Q: What are the target and the starting binder?

A: The target is a plasmid stabilization protein from an unclassified Asticcacaulis, possibly a single domain of it: MRVSLSAQAETSLEQIGDYIAQDSPRQAMIFIRKLRKAALALGNHPKAYPLIPRYEKYGHRRKPYGSYVIIYTVDGDHVVIDAILHSAQDYEILLFPNA

The binder is a 119-residue nanobody, numbered sequentially along its chain rather than by an antibody scheme: EVQLVESGGGVVQPGGSLRLSCAASGSTLSVYITAWYRQAPGKQRELVALILGGRPIISADSVKGRFTISRVNAKDTVYLQMNSLRPEDTALYYCYMDILPGGILDDYWGQGTLVTVSS

Modelled complex:
Amino acid sequence: MRVSLSAQAETSLEQIGDYIAQDSPRQAMIFIRKLRKAALALGNHPKAYPLIPRYEKYGHRRKPYGSYVIIYTVDGDHVVIDAILHSAQDYEILLFPNA
Amino acid sequence: EVQLVESGGGVVQPGGSLRLSCAASGSTLSVYITAWYRQAPGKQRELVALILGGRPIISADSVKGRFTISRVNAKDTVYLQMNSLRPEDTALYYCYMDILPGGILDDYWGQGTLVTVSS
């Protein structure tokens, strides 16, 4: 199944990469490549991770990755990476601000 | 099927400039990371500069202020502008890209282009 990153997810990758690169450009490259690879691998098992509790009707799923969480949806025949957020964030407020 | 072709290497005097280029060939380029590495004889390969997502980053402290990495908006060519060259910049320079042909992320390397800085 095809996987694409939303504009918000691309922005998250840039911010994560920039943060790490302040200390180590090499480590930023390694981590971002691994994180992108983990997100793209969701196309192989798109429904392997649970829907976000209490917000299941919106179809967002979460995959943990180290200190981060990959937020994605299955949209017909492809996977959309909606955001990549730090695991300490309250991602429900960020994703569902009217709730 | 994807090939990276470097050019622009050569012999230059100290204080001179060179511009290396790396062109990717193939059907569709979905490139997120591009980088230049170098390897001097008897030394380990060193990351010199990269573009991560669209942000150029100089990795080697010894080249800050002298080298610039860029990518043309047409998306298939990456440049390394090398100014104020020093003998210690002598190395084989490699282009690297992570490219997504057909939906599979993979690493691509050029064969290298030699830069010699000698007086």
């Amino acid at each position: 199944m095809r996987v694409s990153l939303s504009a918000q997810a691309e922005t998250s990758l840039e911010q994560i990469g920039d943060y790490i690169a302040q200390d180590s450009p090499r480590q930023a490259m390694i981590f971002i490549r691994k994180l992108r690879k983990a997100a793209l691998a969701l196309g192989n098992h798109p429904k392997a991770y649970p829907l976000i509790p209490r917000y299941e009707k919106y179809g967002h799923r979460r995959k943990p990755y180290g200190s981060y969480v990959i937020i994605y949806t299955v949209d017909g025949d492809h996977v959309v990476i909606d955001a990549i957020l730090h695991s300490a964030q309250d991602y429900e407020i960020l994703l569902f601000p009217n709730a | 099927e994807v090939q990276l072709v470097e050019s622009g290497g050569g012999v230059v005097q100290p204080g001179g400039s060179l511009r290396l280029s790396c062109a990717a060939s193939g059907s569709t380029l979905s490139v997120y990371i591009t980088a230049w590495y170098r390897q001097a004889p008897g030394k380990q390969r060193e990351l010199v500069a990269l573009i991560l997502g669209g942000r150029p980053i100089i990795s080697a402290d010894s080249v800050k202020g002298r080298f610039t990495i860029s990518r043309v908006n047409a998306k298939d060519t990456v440049y390394l502008q090398m100014n104020s060259l020093r003998p210690e910049d002598t190395a084989l320079y490699y282009c690297y890209m992570d490219i997504l042909p057909g939906g599979i992320l993979d690493d691509y390397w050029g064969q290298g282009t030699l830069v010699t800085v000698s007086s």

Q: Where does the nanobody sit?

A: On a helical surface, where the target's Leu13, Pro25, Met29, Ile32 and Leu40 lie among charged residues such as Asp18, Arg33 and Arg36. All three CDR loops and part of the framework make contact. Every structure and binding effect described here is computed, not measured.

Q: The first trial is G54R, in CDR2. What does it do?

A: It is predicted to be beneficial. The binder's Gly54 has no steady contact with the target, whereas arginine forms a salt bridge with the target's Glu14. The binder's Ala35 also gains packing against the target's Met29. Pairing a positive side chain with an available carboxylate probably explains the gain, and this becomes the working design.

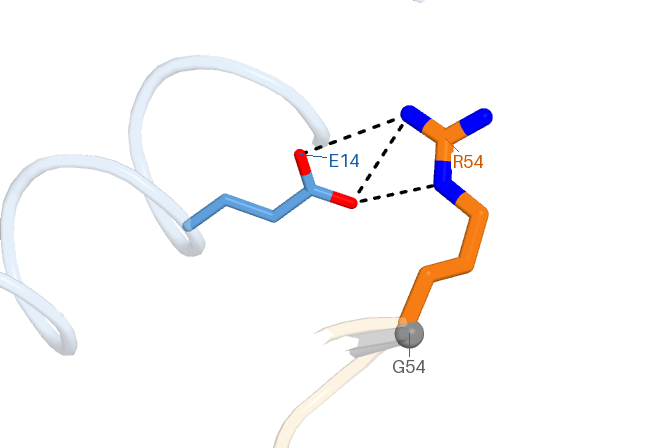
G54R beside the target's Glu14, with the old side chain gray, the new one orange and target residues blue. Dashes in these pictures mark polar contacts in a single prediction; a bond that most other predictions lack is treated as absent in the text.

Q: What about A35W, in CDR1?

A: The prediction is strongly deleterious. The binder's Ala35 rests against the target's Met29, and with tryptophan there the complex can no longer be modelled with confidence. A spot that fits a methyl group likely has no room for an indole ring. Alanine stays.

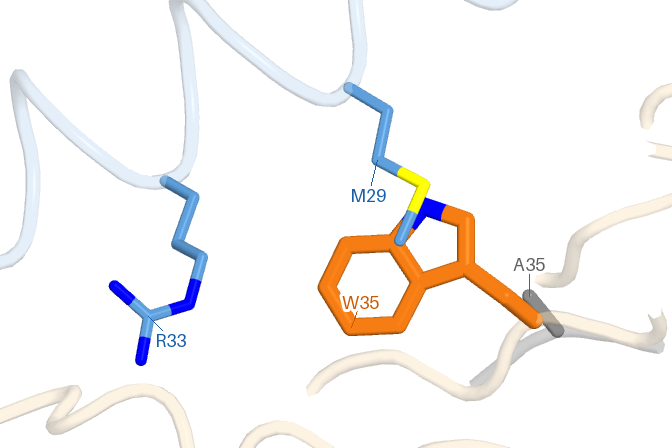
A35W laid onto the earlier design's pose, with the target's Met29 and Arg33.

Q: And D107E, in CDR3?

A: That is predicted to be neutral. Both acids form a salt bridge with the target's Arg33, and the longer glutamate also packs against it. Nearby, the binder's Asp98 switches from the target's Arg36 to Arg33, while the binder's Tyr96 loses its hydrogen bond to Arg33. The exchanges seem to cancel, and the working design is unchanged.

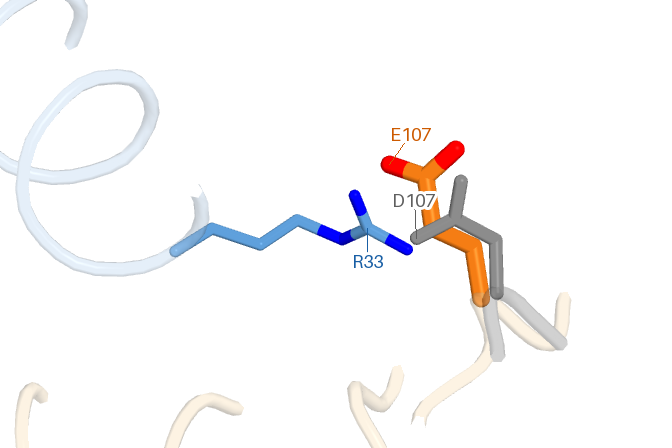
D107E next to the target's Arg33.

Q: How does Y32R, in CDR1, fare?

A: It too is predicted to be neutral. The binder's Tyr32 lies against the target's Leu13, Ile32 and Arg36. Arginine keeps only the Arg36 contact, bringing like charges together, but adds a salt bridge to the target's Glu10. The binder's Arg55 also loses its salt bridge to the target's Asp18. The new ion pair may just offset these costs, and tyrosine remains.

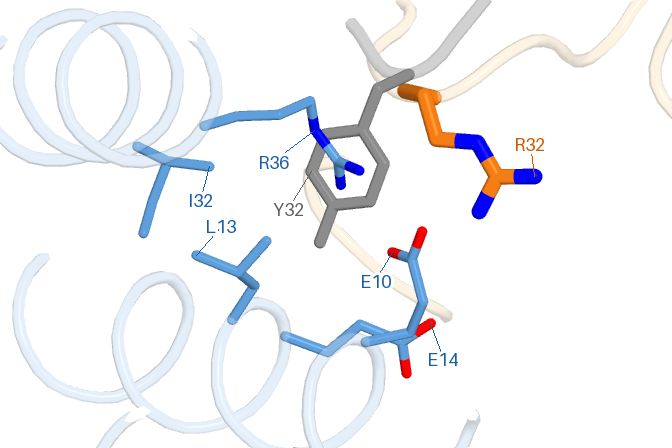
Y32R among the target's Glu10, Leu13, Glu14, Ile32 and Arg36.

Q: What happens with I57T, in CDR2?

A: This substitution is predicted to be strongly deleterious. The binder's Ile57 packs against the target's Pro25, while the threonine variant yields no reliable binding arrangement. Threonine is also branched, but smaller and polar, so it probably covers the nonpolar proline ring poorly. Isoleucine is retained.

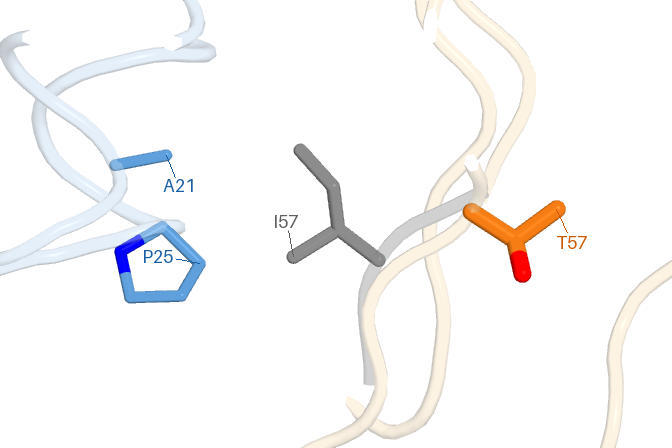
I57T laid onto the earlier design's pose, with the target's Ala21 and Pro25.

Q: What does D106G do in CDR3?

A: Its predicted effect is neutral. The binder's Asp106 only grazes the target's Arg33, and glycine makes no lasting contact. This acid apparently contributes little, despite the arginine nearby. The working design keeps Asp106.

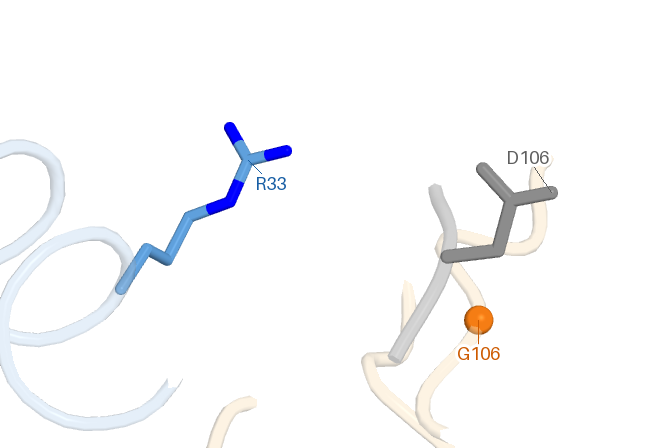
D106G near the target's Arg33.

Q: Back in CDR1, what about Y32F?

A: It is predicted to be beneficial. Phenylalanine keeps tyrosine's packing against the target's Leu13, Ile32 and Arg36 and adds Glu10. The binder's Arg54 and Arg55 now both pack against the target's Glu14, and Arg54 gains a backbone hydrogen bond to it. Removing the hydroxyl may let the ring, and CDR2 with it, settle more snugly. Phe32 joins the working design.

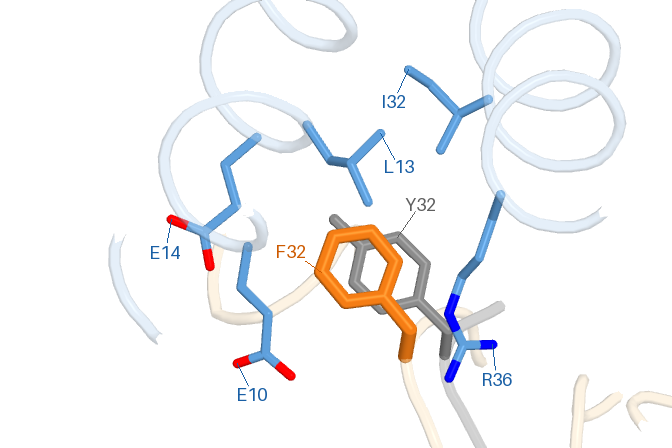
Y32F with the target's Glu10, Leu13, Glu14, Ile32 and Arg36.

Q: How about I58F, in CDR2?

A: The prediction is neutral. The binder's Ile58 hardly reaches the target's Pro25, whereas phenylalanine packs against it. However, the binder's Ile57 trades Pro25 for the target's Asp18, and the binder's Leu47 and Arg54 lose packing on the target's Arg26 and Glu14, respectively. The ring seems to redistribute contact without adding to it, and is not adopted.

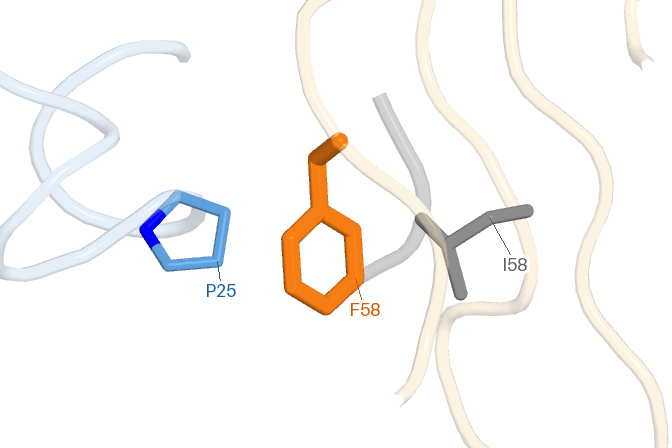
I58F beside the target's Pro25.

Q: And L52I, in the same loop?

A: That swap is predicted to be beneficial. The binder's Leu52 touches the target's Gly17 and Ile32, while isoleucine keeps Ile32 and exchanges Gly17 for Ala28. The two side chains are equal in size and similarly hydrophobic, so the gain likely comes from shape, with branching nearer the backbone suiting this patch. Ile52 is carried forward.

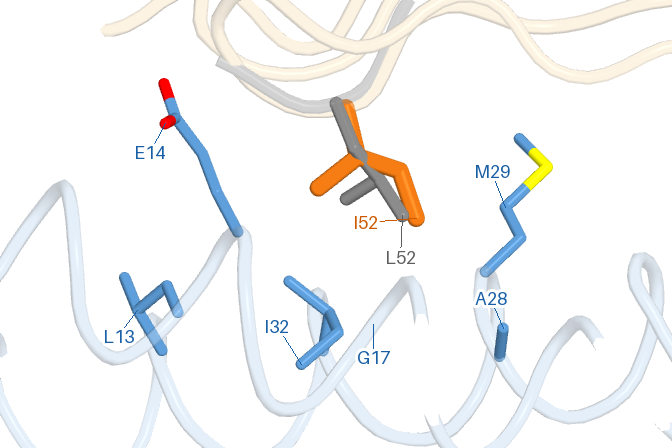
L52I among the target's Leu13, Glu14, Gly17, Ala28, Met29 and Ile32.

Q: What if F32R, L50E and D106Q, one in each CDR, are made together?

A: The combination is predicted to be strongly deleterious, and no dependable model of the complex emerges. It removes the binder's Phe32 ring from the target's Glu10, Leu13, Ile32 and Arg36, and replaces the binder's Leu50, which packs on the target's Met29, with an acid. The binder's Asp106 has no steady contact to lose. Charging two hydrophobic contacts is a plausible cause, but this trial cannot apportion blame. None of the three is kept.

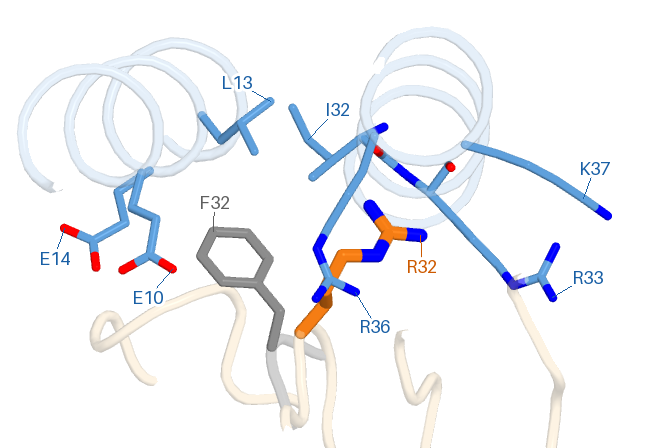
F32R laid onto the earlier design's pose, with the target's Glu10, Leu13, Glu14, Ile32, Arg33, Arg36 and Lys37.

Q: What does D106Q do alone?

A: By itself it is predicted to be neutral. Neither aspartate nor glutamine at this binder position holds a contact with the target. That matches the glycine result and points to F32R, L50E or both as the trouble in the previous trial. The working design stays as it is.

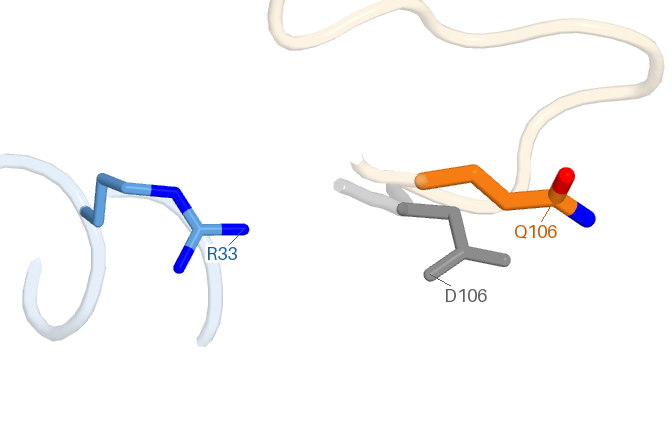
D106Q near the target's Arg33.

Q: What about L100F, I104T and D107E together, all in CDR3?

A: As a set they are predicted to be beneficial. The binder's Phe100 packs on the target's Leu40, as leucine does, and neither residue at binder position 104 makes steady contact. Glu107 repeats its earlier pattern: it packs and pairs with the target's Arg33, the binder's Asp98 moves from Arg36 to Arg33, and Tyr96 loses its hydrogen bond. The binder's Leu105 also gains a backbone hydrogen bond to Arg33. D107E alone is neutral in an earlier background, so the other two may matter, but neither is tested separately. All three enter the working design.

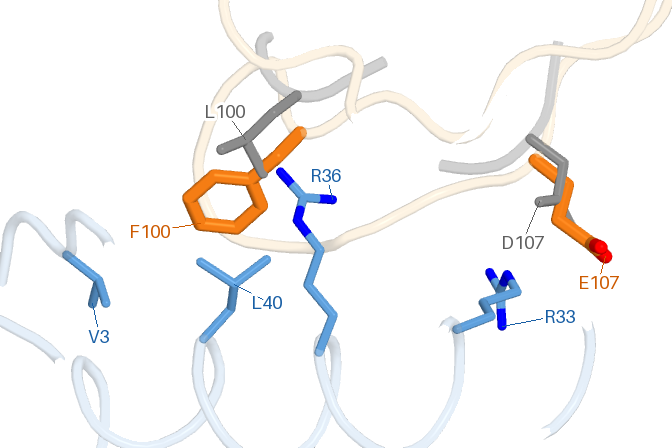
L100F and D107E with the target's Val3, Arg33, Arg36 and Leu40.

Q: How does I52S, in CDR2, turn out?

A: It is predicted to be strongly deleterious. The binder's Ile52 packs against the target's Ala28 and Ile32, and with serine the binder's placement becomes uncertain. A small polar side chain presumably leaves this nonpolar patch unfilled, whereas leucine and isoleucine both cover it. Ile52 stays.

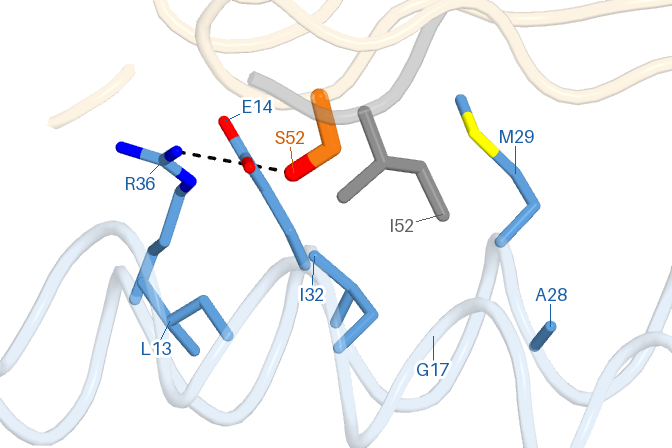
I52S with the target's Leu13, Glu14, Gly17, Ala28, Met29, Ile32 and Arg36.

Q: And P101S, in CDR3?

A: The predicted effect is beneficial. Neither proline nor serine steadily touches the target, and the binder's Leu105 even loses its backbone hydrogen bond to the target's Arg33, so the contacts do not explain the gain. Freeing the loop from proline's backbone constraint is one possibility. Ser101 goes into the working design.

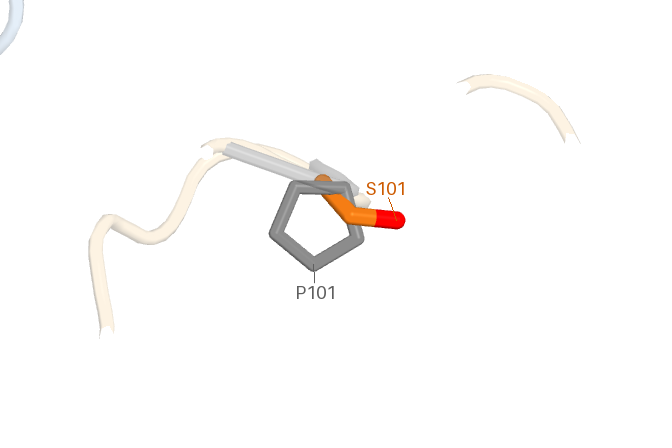
P101S, with no target residue close enough to be drawn.

Q: What does D98Q do in that loop?

A: It is predicted to be strongly deleterious. The binder's Asp98 packs against the target's Arg33 and forms a salt bridge with it, while the glutamine variant has no trustworthy bound arrangement. Glutamine can hydrogen-bond but is longer and uncharged, which suggests that a compact acid matters here. Aspartate is kept.

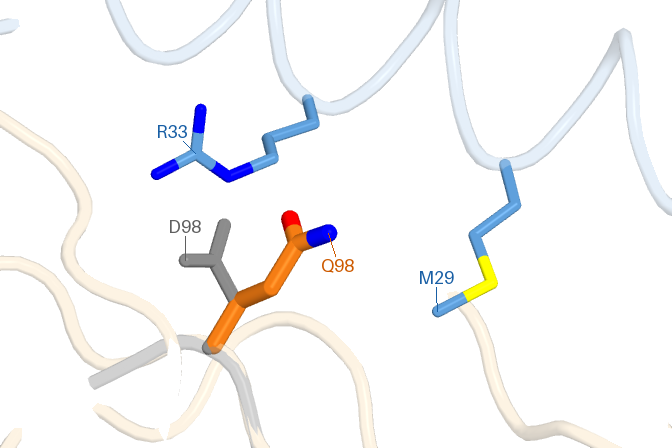
D98Q laid onto the earlier design's pose, with the target's Met29 and Arg33.

Q: What about F32S, in CDR1?

A: The prediction is deleterious. Serine touches and hydrogen-bonds to the target's Arg36, but gives up phenylalanine's packing on Glu10, Leu13 and Ile32. The binder's Ser30 and Arg54 also lose hydrogen bonds to the target's Arg36 and Glu14, and a few new CDR2 contacts do not compensate. Serine is probably too short to span this surface, so Phe32 remains.

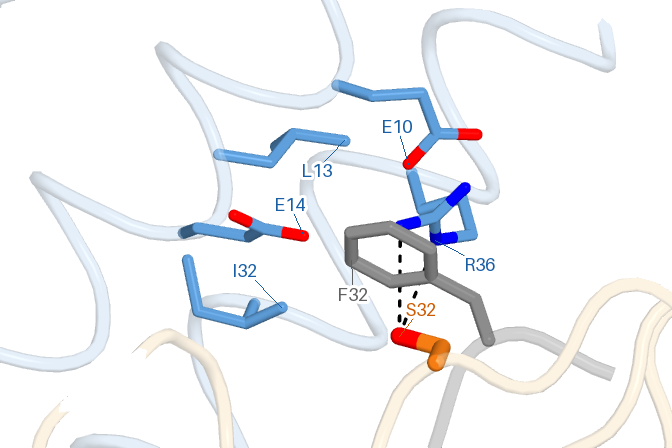
F32S among the target's Glu10, Leu13, Glu14, Ile32 and Arg36.

Q: How does E107Y, in CDR3, compare?

A: It is predicted to be strongly deleterious. Tyrosine still packs against the target's Arg33 but cannot form glutamate's salt bridge, and the binder's Arg54 loses packing on the target's Glu14. Since either acid serves at this position, negative charge appears to be the requirement. The working design retains Glu107.

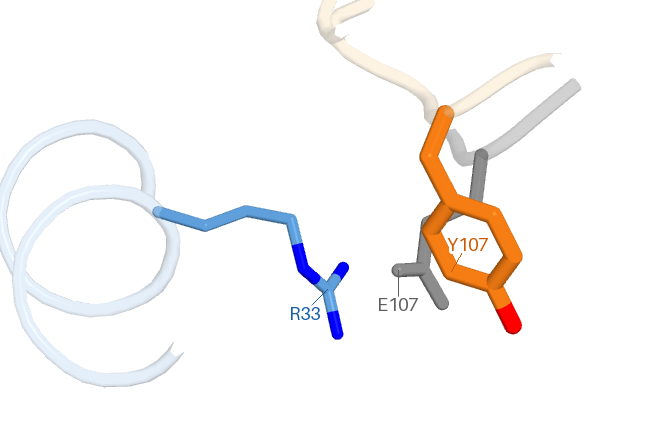
E107Y beside the target's Arg33.

Q: And D98W, also in CDR3?

A: This is predicted to be strongly deleterious as well. Tryptophan packs against the target's Leu13, Ile32, Arg33 and Arg36, but aspartate's salt bridge to Arg33 is gone and the binder shifts. Its Phe32 loses contact with the target's Ile32 and Arg36, and its Ser30 loses the hydrogen bond to Arg36. The indole seems to compete with Phe32 while, like glutamine, lacking the charge. Asp98 stays.

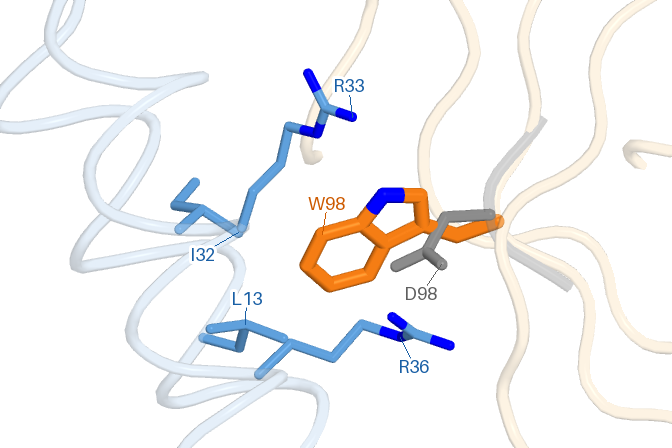
D98W with the target's Leu13, Ile32, Arg33 and Arg36, the old binder laid onto the new pose.

Q: Which design is best overall?

A: The one carrying Y32F, L52I, G54R, L100F, P101S, I104T and D107E. It is predicted to be far better than the start, with a confidently modelled interface: EVQLVESGGGVVQPGGSLRLSCAASGSTLSVFITAWYRQAPGKQRELVALIIGRRPIISADSVKGRFTISRVNAKDTVYLQMNSLRPEDTALYYCYMDIFSGGTLDEYWGQGTLVTVSS

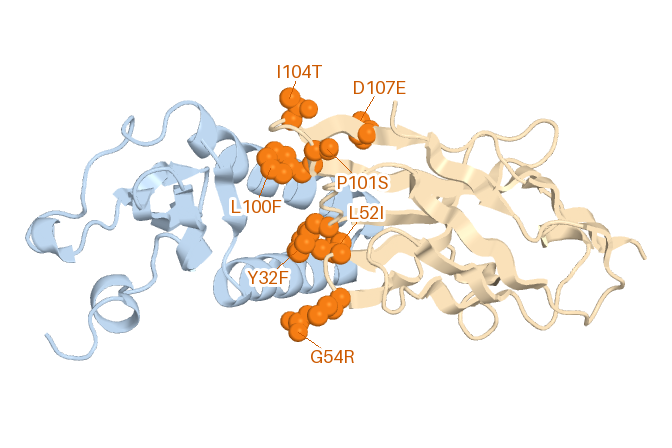
The whole final complex, with the target pale blue, the binder pale orange and side chains that differ from the start as orange spheres.

Q: What does this target want from a binder?

A: The predictions favor a closely fitted hydrophobic center. On the binder, that means phenylalanine at 32 over the target's Leu13 and Ile32, isoleucine at 52 against Ala28 and Ile32, and isoleucine at 57 against Pro25. The binder's Ile33, Leu47, Leu50 and Tyr96 surround the target's Met29, and Phe100 and Leu105 cover Leu40, though none of these is tested alone.

Around that center, they favor complementary charges: the binder's Arg54 and Arg55 facing the target's Glu14 and Asp18, and aspartate at 98 with either acid at 107 facing Arg33. Binder position 106 is tolerant, and serine is preferred to proline at 101 for reasons that remain unclear.

They disfavor small polar side chains at binder positions 32, 52 and 57, tryptophan at 35 or 98, and charging 32 and 50 together. They also disfavor giving up either acid that pairs with the target's Arg33, even for a side chain that touches more of the target.